# Shaping a minibinder against RNA polymerase subunit sigma-24

The target was the bacterial RNA polymerase subunit sigma-24, or possibly one domain of it. The site was a largely helical surface of hydrophobic side chains, with polar residues and a loop alongside.

Target sequence: MRPSPDQDARYLEATVAHGRALQRLASATEANPERRRDLLQDMHVALWRSFASFDGRCSVRTWVYRVAHNVAASHVDREQRTRAPFVPLEDIEHLPSAQNLSAEVEESEALSRLNAIIRRLGPPDRQIITLYLEGLDAASIAEITGLSAGAVATRVSRLKTHLARLFQETANV

Starting minibinder, 66 residues: MSRFDPDSPEFRREFARRLEEAAERFRAAGRPDALPLVAQGRRLLRRGSKYHGYLADFFLELAEEV

Folding the sequences together gives this model.
């Protein structure tokens, strides 16, 4: 008996719709290019396998993000020995990547800096911010993370407060 | 809130308007500290992708926090 064509079709549809989001999640998770490529491959393998058991009780988007973020979390867990320690949210504006940033920083540097900060965040804040930046609402983030929508909203508010301070400091040298 | 399609011309024009209106509000309110964040949003919006639209909106939200 052949594997279901629905599995392959769902996977291809998901990669057309969400493949760039997976790449962005991998970048926000892993700084090393070789390990990032391996992480992205792991996400794609896991996603393809997962569609064998997808029952349609949630949207394809929710399913894709749930699978990919579980893979990312496992990756971080396996790499903890070599990974820089997580930084408490209130301390992110003191991270070395924030110093000496000039006012003429190009958009690519701002995104690179944002990803570097995200990689230093612990759970669940790293997961929340990466989903928020993909345009997901609090209810969708709550469904993916297992948190309440209220808890998501509170954490997003705290994230914005500290990130605003960090990026505001770029005007001072 | 319903988000506009960031790849459409309507989205880019609407977000550019929002950023400029916010900059005017911050100047009038004596909050020049927020203007660099608006400028980051403006630069990100020039890329024109859906994701850069979300990033520009995010930086406007950060500017409101200042």
């Amino acid at each position: 008996m052949r594997p279901s064509p629905d599995q392959d079709a769902r996977y291809l549809e998901a990669t057309v719709a969400h493949g760039r989001a997976l790449q962005r999640l991998a970048s926000a998770t892993e700084a090393n290019p070789e390990r990032r490529r391996d992480l992205l491959q792991d996400m794609h393998v896991a996603l393809w396998r997962s569609f064998a058991s997808f029952d349609g009780r949630c949207s394809v988007r929710t399913w894709v993000y749930r699978v990919a973020h579980n893979v990312a979390a496992s990756h971080v867990d396996r790499e903890q020995r070599t990974r820089a320690p997580f930084v408490p949210l209130e301390d992110i504006e003191h991270l070395p990547s924030a110093q000496n940033l000039s006012a003429e920083v190009e958009e690519s540097e701002a995104l690179s800096r944002l990803n570097a900060i995200i990689r230093r965040l612990g759970p669940p804040d790293r997961q929340i911010i990466t989903l928020y930046l993909e345009g997901l609402d609090a209810a969708s983030i709550a469904e993916i993370t297992g948190l309440s929508a209220g808890a998501v909203a509170t954490r997003v508010s705290r994230l914005k407060t500290h990130l605003a301070r960090l990026f505001q400091e770029t005007a001072n040298v | 809130m319903s988000r506009f399609d960031p790849d459409s011309p309507e989205f880019r024009r609407e977000f550019a308007r929002r950023l400029e209106e916010a900059a005017e509000r911050f100047r009038a309110a004596g909050r020049p500290d927020a203007l660099p964040l608006v400028a980051q949003g403006r630069r990100l919006l020039r890329r024109g992708s859906k994701y850069h639209g979300y990033l520009a909106d995010f930086f406007l939200e950060l500017a409101e926090e200042v």

The binder engaged mainly through helix 3, supported by helix 2. Below, target residues are labelled as such, and all others belong to the binder. All structures and outcomes came from computation, not experiment.

## Design 1: L37Y/F59Y

L37 in helix 2 and F59 in helix 3 both rested against target F167. L37Y/F59Y seemed to diminish predicted affinity sharply. The variant could not be placed reliably on the target. The added hydroxyls may have suited this hydrophobic patch poorly, though neither substitution was tested alone.

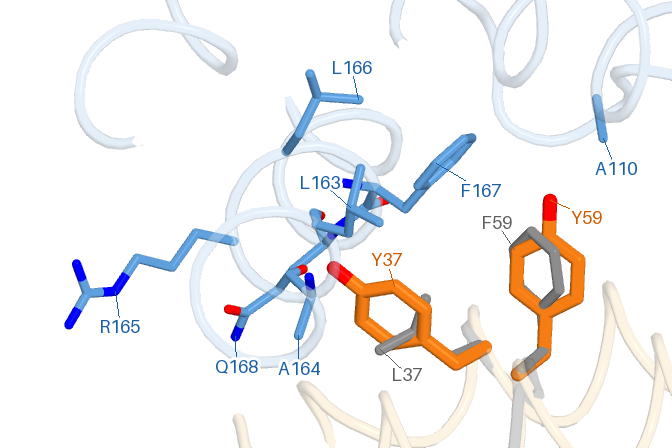
L37Y/F59Y laid onto the earlier pose near target A110, F167 and Q168, with old side chains gray, new ones orange and target residues blue. These views use one predicted model apiece and draw its polar contacts as dashes; the text follows the consensus of the predictions, so the two can differ.

## Design 2: F58W/E65P

In helix 3, F58 lay among target I129, Y132, L133, K160 and L163, while E65 touched target K160 and hydrogen-bonded to target T161. F58W/E65P was evaluated for binding, and the prediction was strongly unfavorable. No dependable binding geometry emerged. Tryptophan may have been too bulky, or proline may have disrupted the helix end.

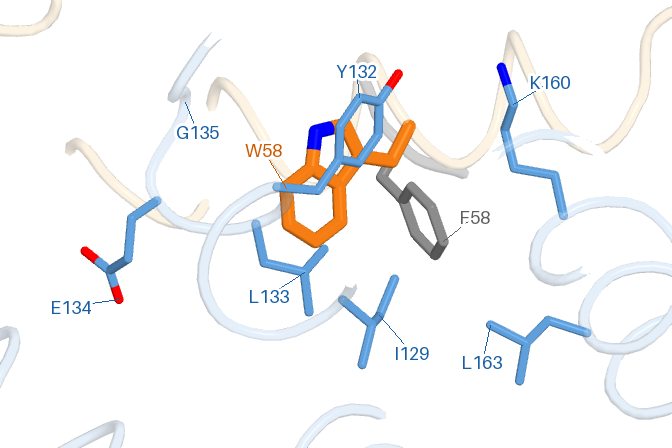
F58W laid onto the earlier pose among target I129, Y132, L133 and L163.

## Design 3: R43K/F58M

R43 in helix 2 had no stable target contact, whereas F58 occupied the patch around target L133. Relative to the working design, R43K/F58M was predicted to disfavor complex formation greatly. The binder's placement was uncertain. Losing the aromatic ring seemed a likelier cause than the conservative exchange of positive residues.

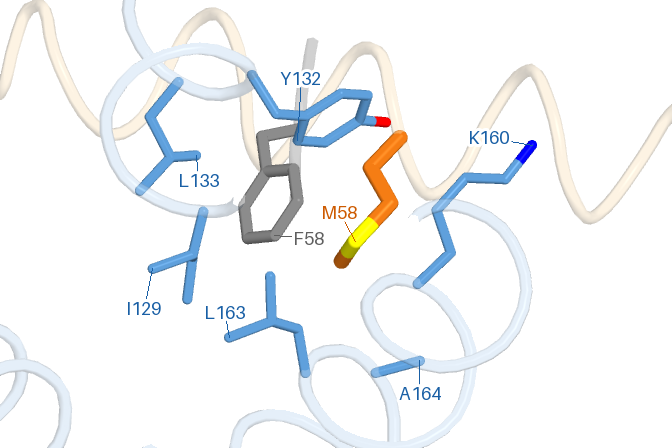
F58M with target I129, Y132, L133 and L163.

## Design 4: Y54I/E65P

Y54 in helix 3 lay against target E134 and G135, and E65 met target K160 and T161. The Y54I/E65P variant was modelled as a far worse binder than the working design. Its contacts could not be assigned. Proline, which lacks the amide hydrogen a helix uses, was again a suspect, but isoleucine could have contributed.

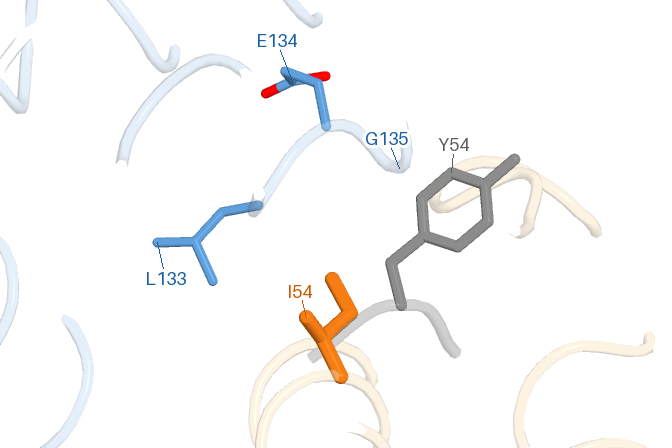
Y54I with target L133, E134 and G135.

## Design 5: R47P/Y54R

R47 in helix 2 only grazed target E107, while Y54 covered target E134 and G135. The predicted effect of R47P/Y54R was to reduce binding. P47 made no lasting contact, and R54 traded packing for a hydrogen bond to the backbone of target Y132. R3, Y51 and E61 also lost contacts, perhaps reflecting the missing ring or a distorted helix.

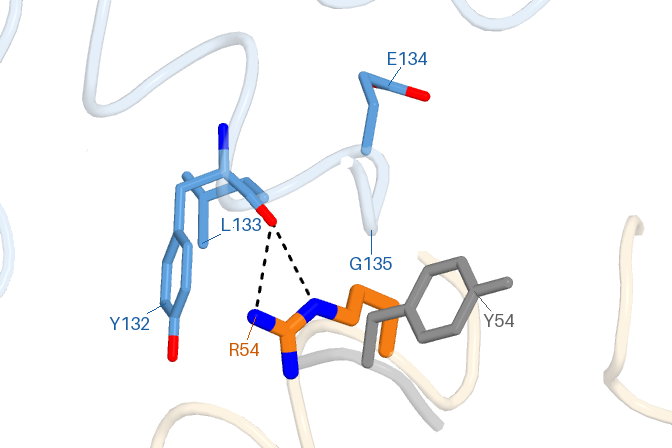
Y54R with target Y132, E134 and G135.

## Design 6: D33E/V66L

D33 in helix 2 hydrogen-bonded to target Q168, which the terminal V66 also touched. In essence, D33E/V66L boosted predicted binding, and this variant became the working design. E33 kept the contact without the hydrogen bond, while L66 reached target A164 as well as Q168. Leucine's longer hydrophobic side chain plausibly helped, although its effect was not isolated.

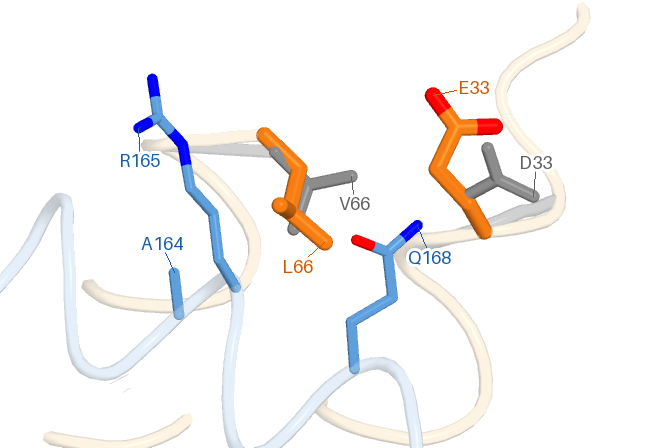
D33E/V66L with target A164, R165 and Q168.

## Design 7: E33L/E61D

E33 touched target Q168, while E61 in helix 3 formed a hydrogen bond with target Y132 and a salt bridge with target K160. E33L/E61D seemed to diminish predicted affinity. L33 retained its contact and D61 the salt bridge, but the shorter acid no longer reached target Y132. That loss may have outweighed new hydrogen bonds from M1 and R3.

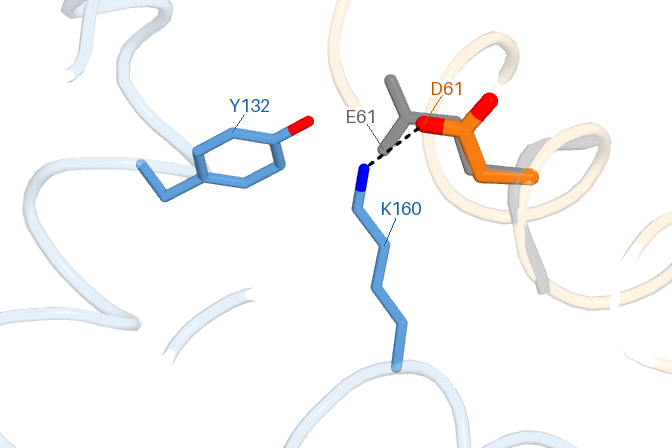
E61D with target Y132 and K160.

## Design 8: F15L/Y51F

F15 in helix 1 made no consistent target contact, while Y51 in helix 3 met target R24, L111, L133 and E134. The computed verdict on F15L/Y51F was favorable, and both substitutions were carried forward. L15 stayed off the interface, F51 kept the same partners, and F59 gained target A110. Removing the hydroxyl may have eased burial of the ring, but an internal effect of L15 remained possible.

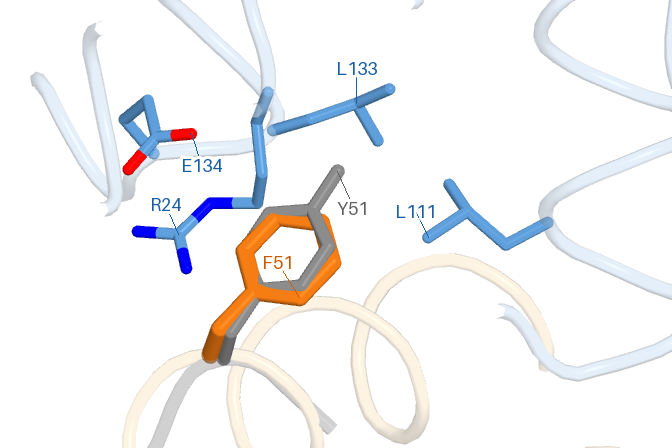
Y51F with target R24, L111, L133 and E134.

## Design 9: F58Y/E65Y

F58 sat in the patch that included target I129 and L163, and E65 contacted target K160 and T161. Relative to the working design, F58Y/E65Y was predicted to disfavor complex formation severely. No trustworthy arrangement was found. A buried hydroxyl at position 58 could have been costly, as could added bulk at 65.

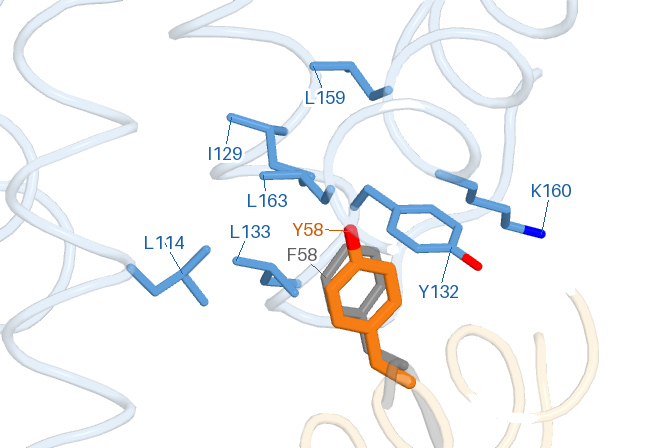
F58Y with target L114, I129, L133 and L163.

## Design 10: L44E/E65A

L44 in helix 2 brushed target S108, while E65 touched target K160 and hydrogen-bonded to target T161. The L44E/E65A variant was a better predicted binder than the working design and replaced it. E44 hydrogen-bonded to target S108, A65 kept only target K160, and E33 and L37 made new contacts with target Q168. A polar partner for the serine may have offset the lost hydrogen bond and reduced packing by F58 and F59, and alanine generally favors helices.

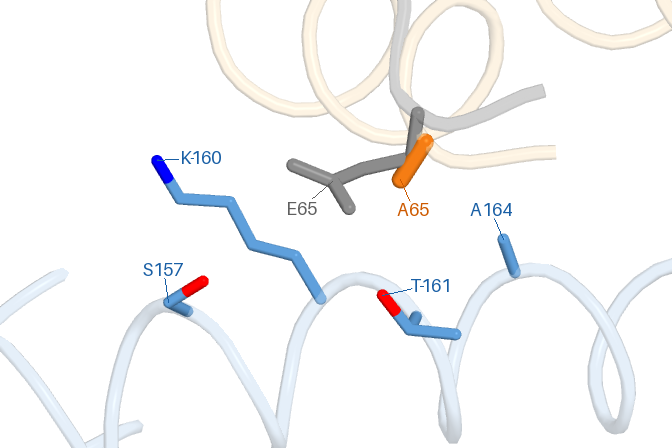
E65A with target K160, T161 and A164.

## Design 11: M1N/L55F

The backbone of M1, in the N-terminal loop, hydrogen-bonded to target D137 and S140, and L55 in helix 3 touched target L111. M1N/L55F did essentially nothing to predicted binding and was not retained. N1 added a backbone hydrogen bond to target R61, and F55 extended to target A110, L114 and L133. These gains left the neutral result unexplained.

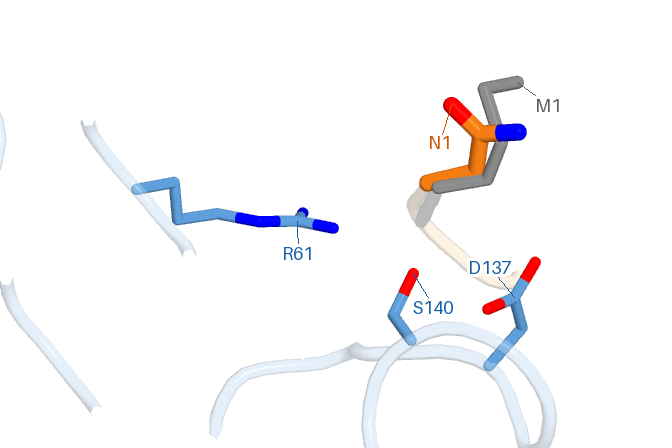
M1N with target R61, D137 and S140.

## Design 12: Q40L/F59Y

Q40 in helix 2 lay against target A110, and F59 against target F167. Put simply, Q40L/F59Y reduced predicted binding. Both contacts survived and L40 also reached target F167, but F58 lost target L114 and contacts around target Q168 shifted. As in design 1, a hydroxyl at position 59 may have been unwelcome.

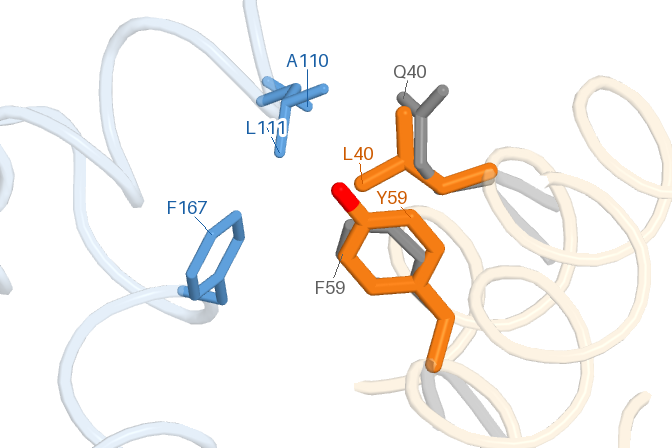
Q40L/F59Y with target A110, L111 and F167.

## Design 13: M1R/F51L

M1 held target D137 and S140 through its backbone, while F51 spanned target R24, L111, L133 and E134. M1R/F51L seemed to lower predicted affinity. R1 preserved the backbone bonds, but L51 touched only target R24, suggesting that leucine could not cover the surface the ring had.

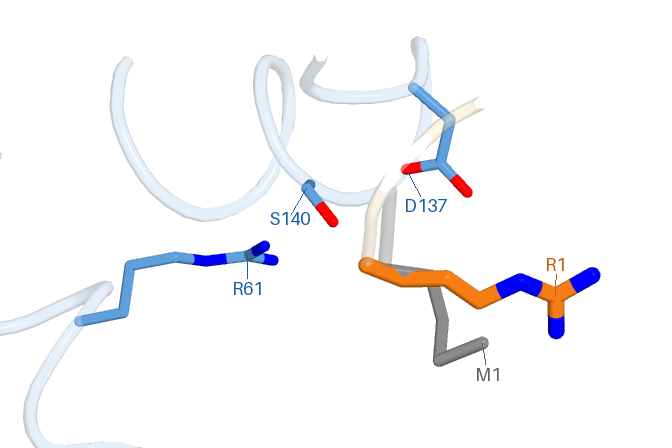
M1R with target R61, D137 and S140.

## Design 14: F51Y/L55R

F51 and L55, a helical turn apart, shared target L111. When F51Y/L55R was evaluated, the prediction was highly unfavorable. Y51 lost that leucine, R55 remained against it, and E33 and L37 lost contacts with target Q168. Placing a charge on a hydrophobic surface was probably the larger penalty.

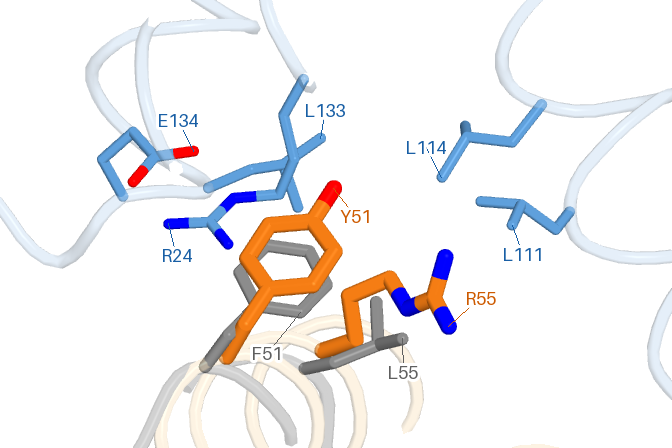
F51Y/L55R with target R24, L111, L114 and L133.

## Design 15: R3M/E33A

R3 in the N-terminal loop hydrogen-bonded to target Y132, G135 and L136, and the E33 backbone to target Q168. Compared with the working design, R3M/E33A appeared to disfavor the modelled complex. A33 kept its backbone bond, but M3 made no persistent contact, and M1 released target D137 and S140. Arginine had probably helped anchor the whole N-terminus.

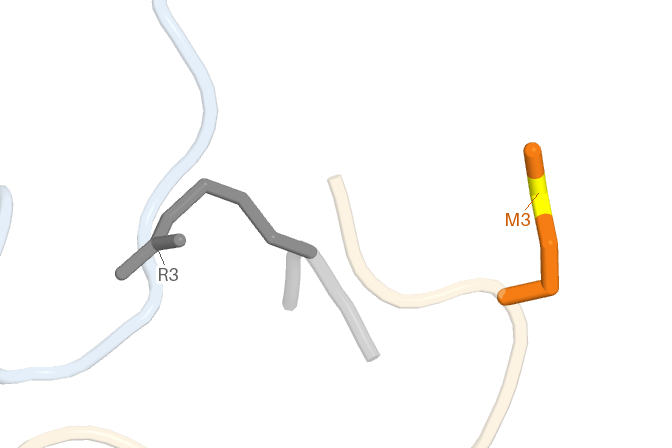
R3M, with the old binder laid onto the new pose.

## Design 16: Q40H/Y54L

Q40 touched target A110, and Y54 target E134 and G135. The Q40H/Y54L variant was predicted to bind about as well as the working design, which was kept. H40 added target F167 and L54 preserved the tyrosine's contacts, while M1 and R3 lost hydrogen bonds. Gains and losses may have cancelled.

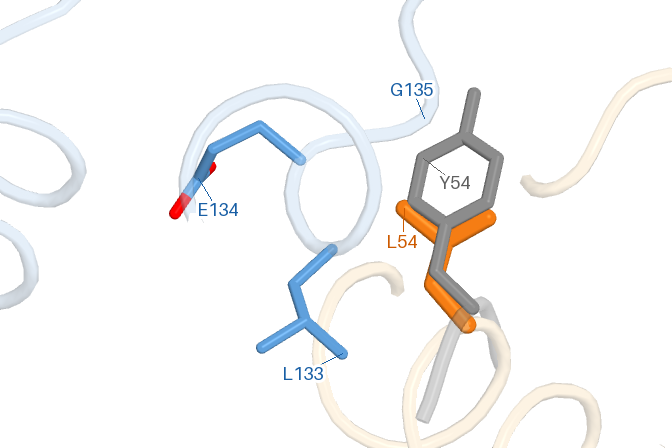
Y54L with target L133, E134 and G135.

## Design 17: F51Y/F59W

F51 contacted target R24, L111, L133 and E134, and F59 contacted target F167. F51Y/F59W made almost no difference to computed binding and was not adopted. Y51 lost target L111 and L133, whereas W59 added target A110 and L114. The larger ring may have compensated for poorer packing at position 51.

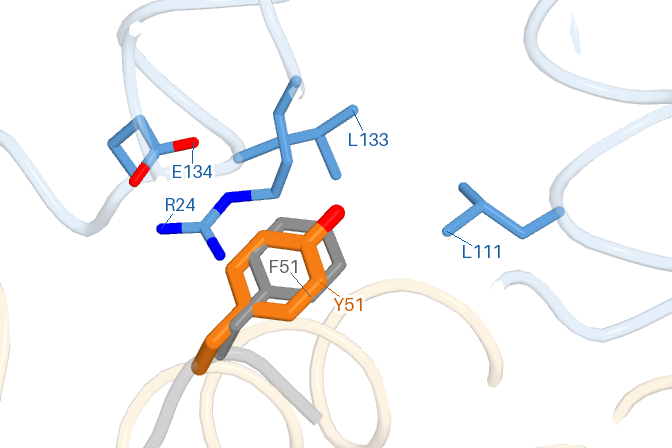
F51Y with target R24, L111, L133 and E134.

## Design 18: F58M/L66I

F58 nestled among target L114, I129, Y132, L133 and L163, and L66 lay along target A164, R165 and Q168. Overall, F58M/L66I reduced predicted binding. M58 retained only target Y132 and L133, and I66 only target Q168. Flexible methionine and β-branched isoleucine apparently fitted less well, despite being hydrophobic.

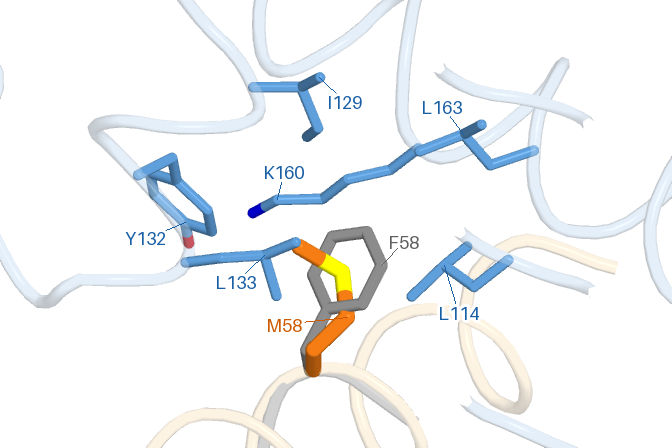
F58M with target L114, I129, Y132, L133 and L163.

## The final design and what the target wants

Design 10 was the best overall. It carried F15L/D33E/L44E/Y51F/E65A/V66L, had a confidently modelled interface, and was predicted to bind far better than the start.

Final sequence: MSRFDPDSPEFRRELARRLEEAAERFRAAGRPEALPLVAQGRRELRRGSKFHGYLADFFLELAEAL

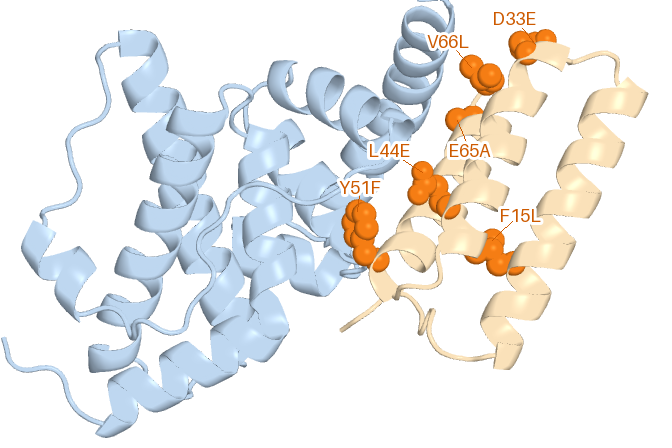
The final complex, with target pale blue, binder pale orange and side chains differing from the start as orange spheres.

The predictions favored a hydrophobic face on helix 3, with phenylalanine at 58 against target I129, L133 and L163, and at 51 against target L111 and L133. Position 55 accepted leucine or phenylalanine, 59 phenylalanine or tryptophan, and 54 tyrosine or leucine. Around this face, they favored R3 along the target loop, E61 reaching target Y132 and K160, E44 beside target S108, a small residue at 65 and leucine at 66.

The predictions disfavored any tested replacement of F58, arginine at 54 or 55, tyrosine at 59, shorter side chains at 51 or 61, and proline within the helices. Because substitutions came in pairs, each of these preferences remained an inference.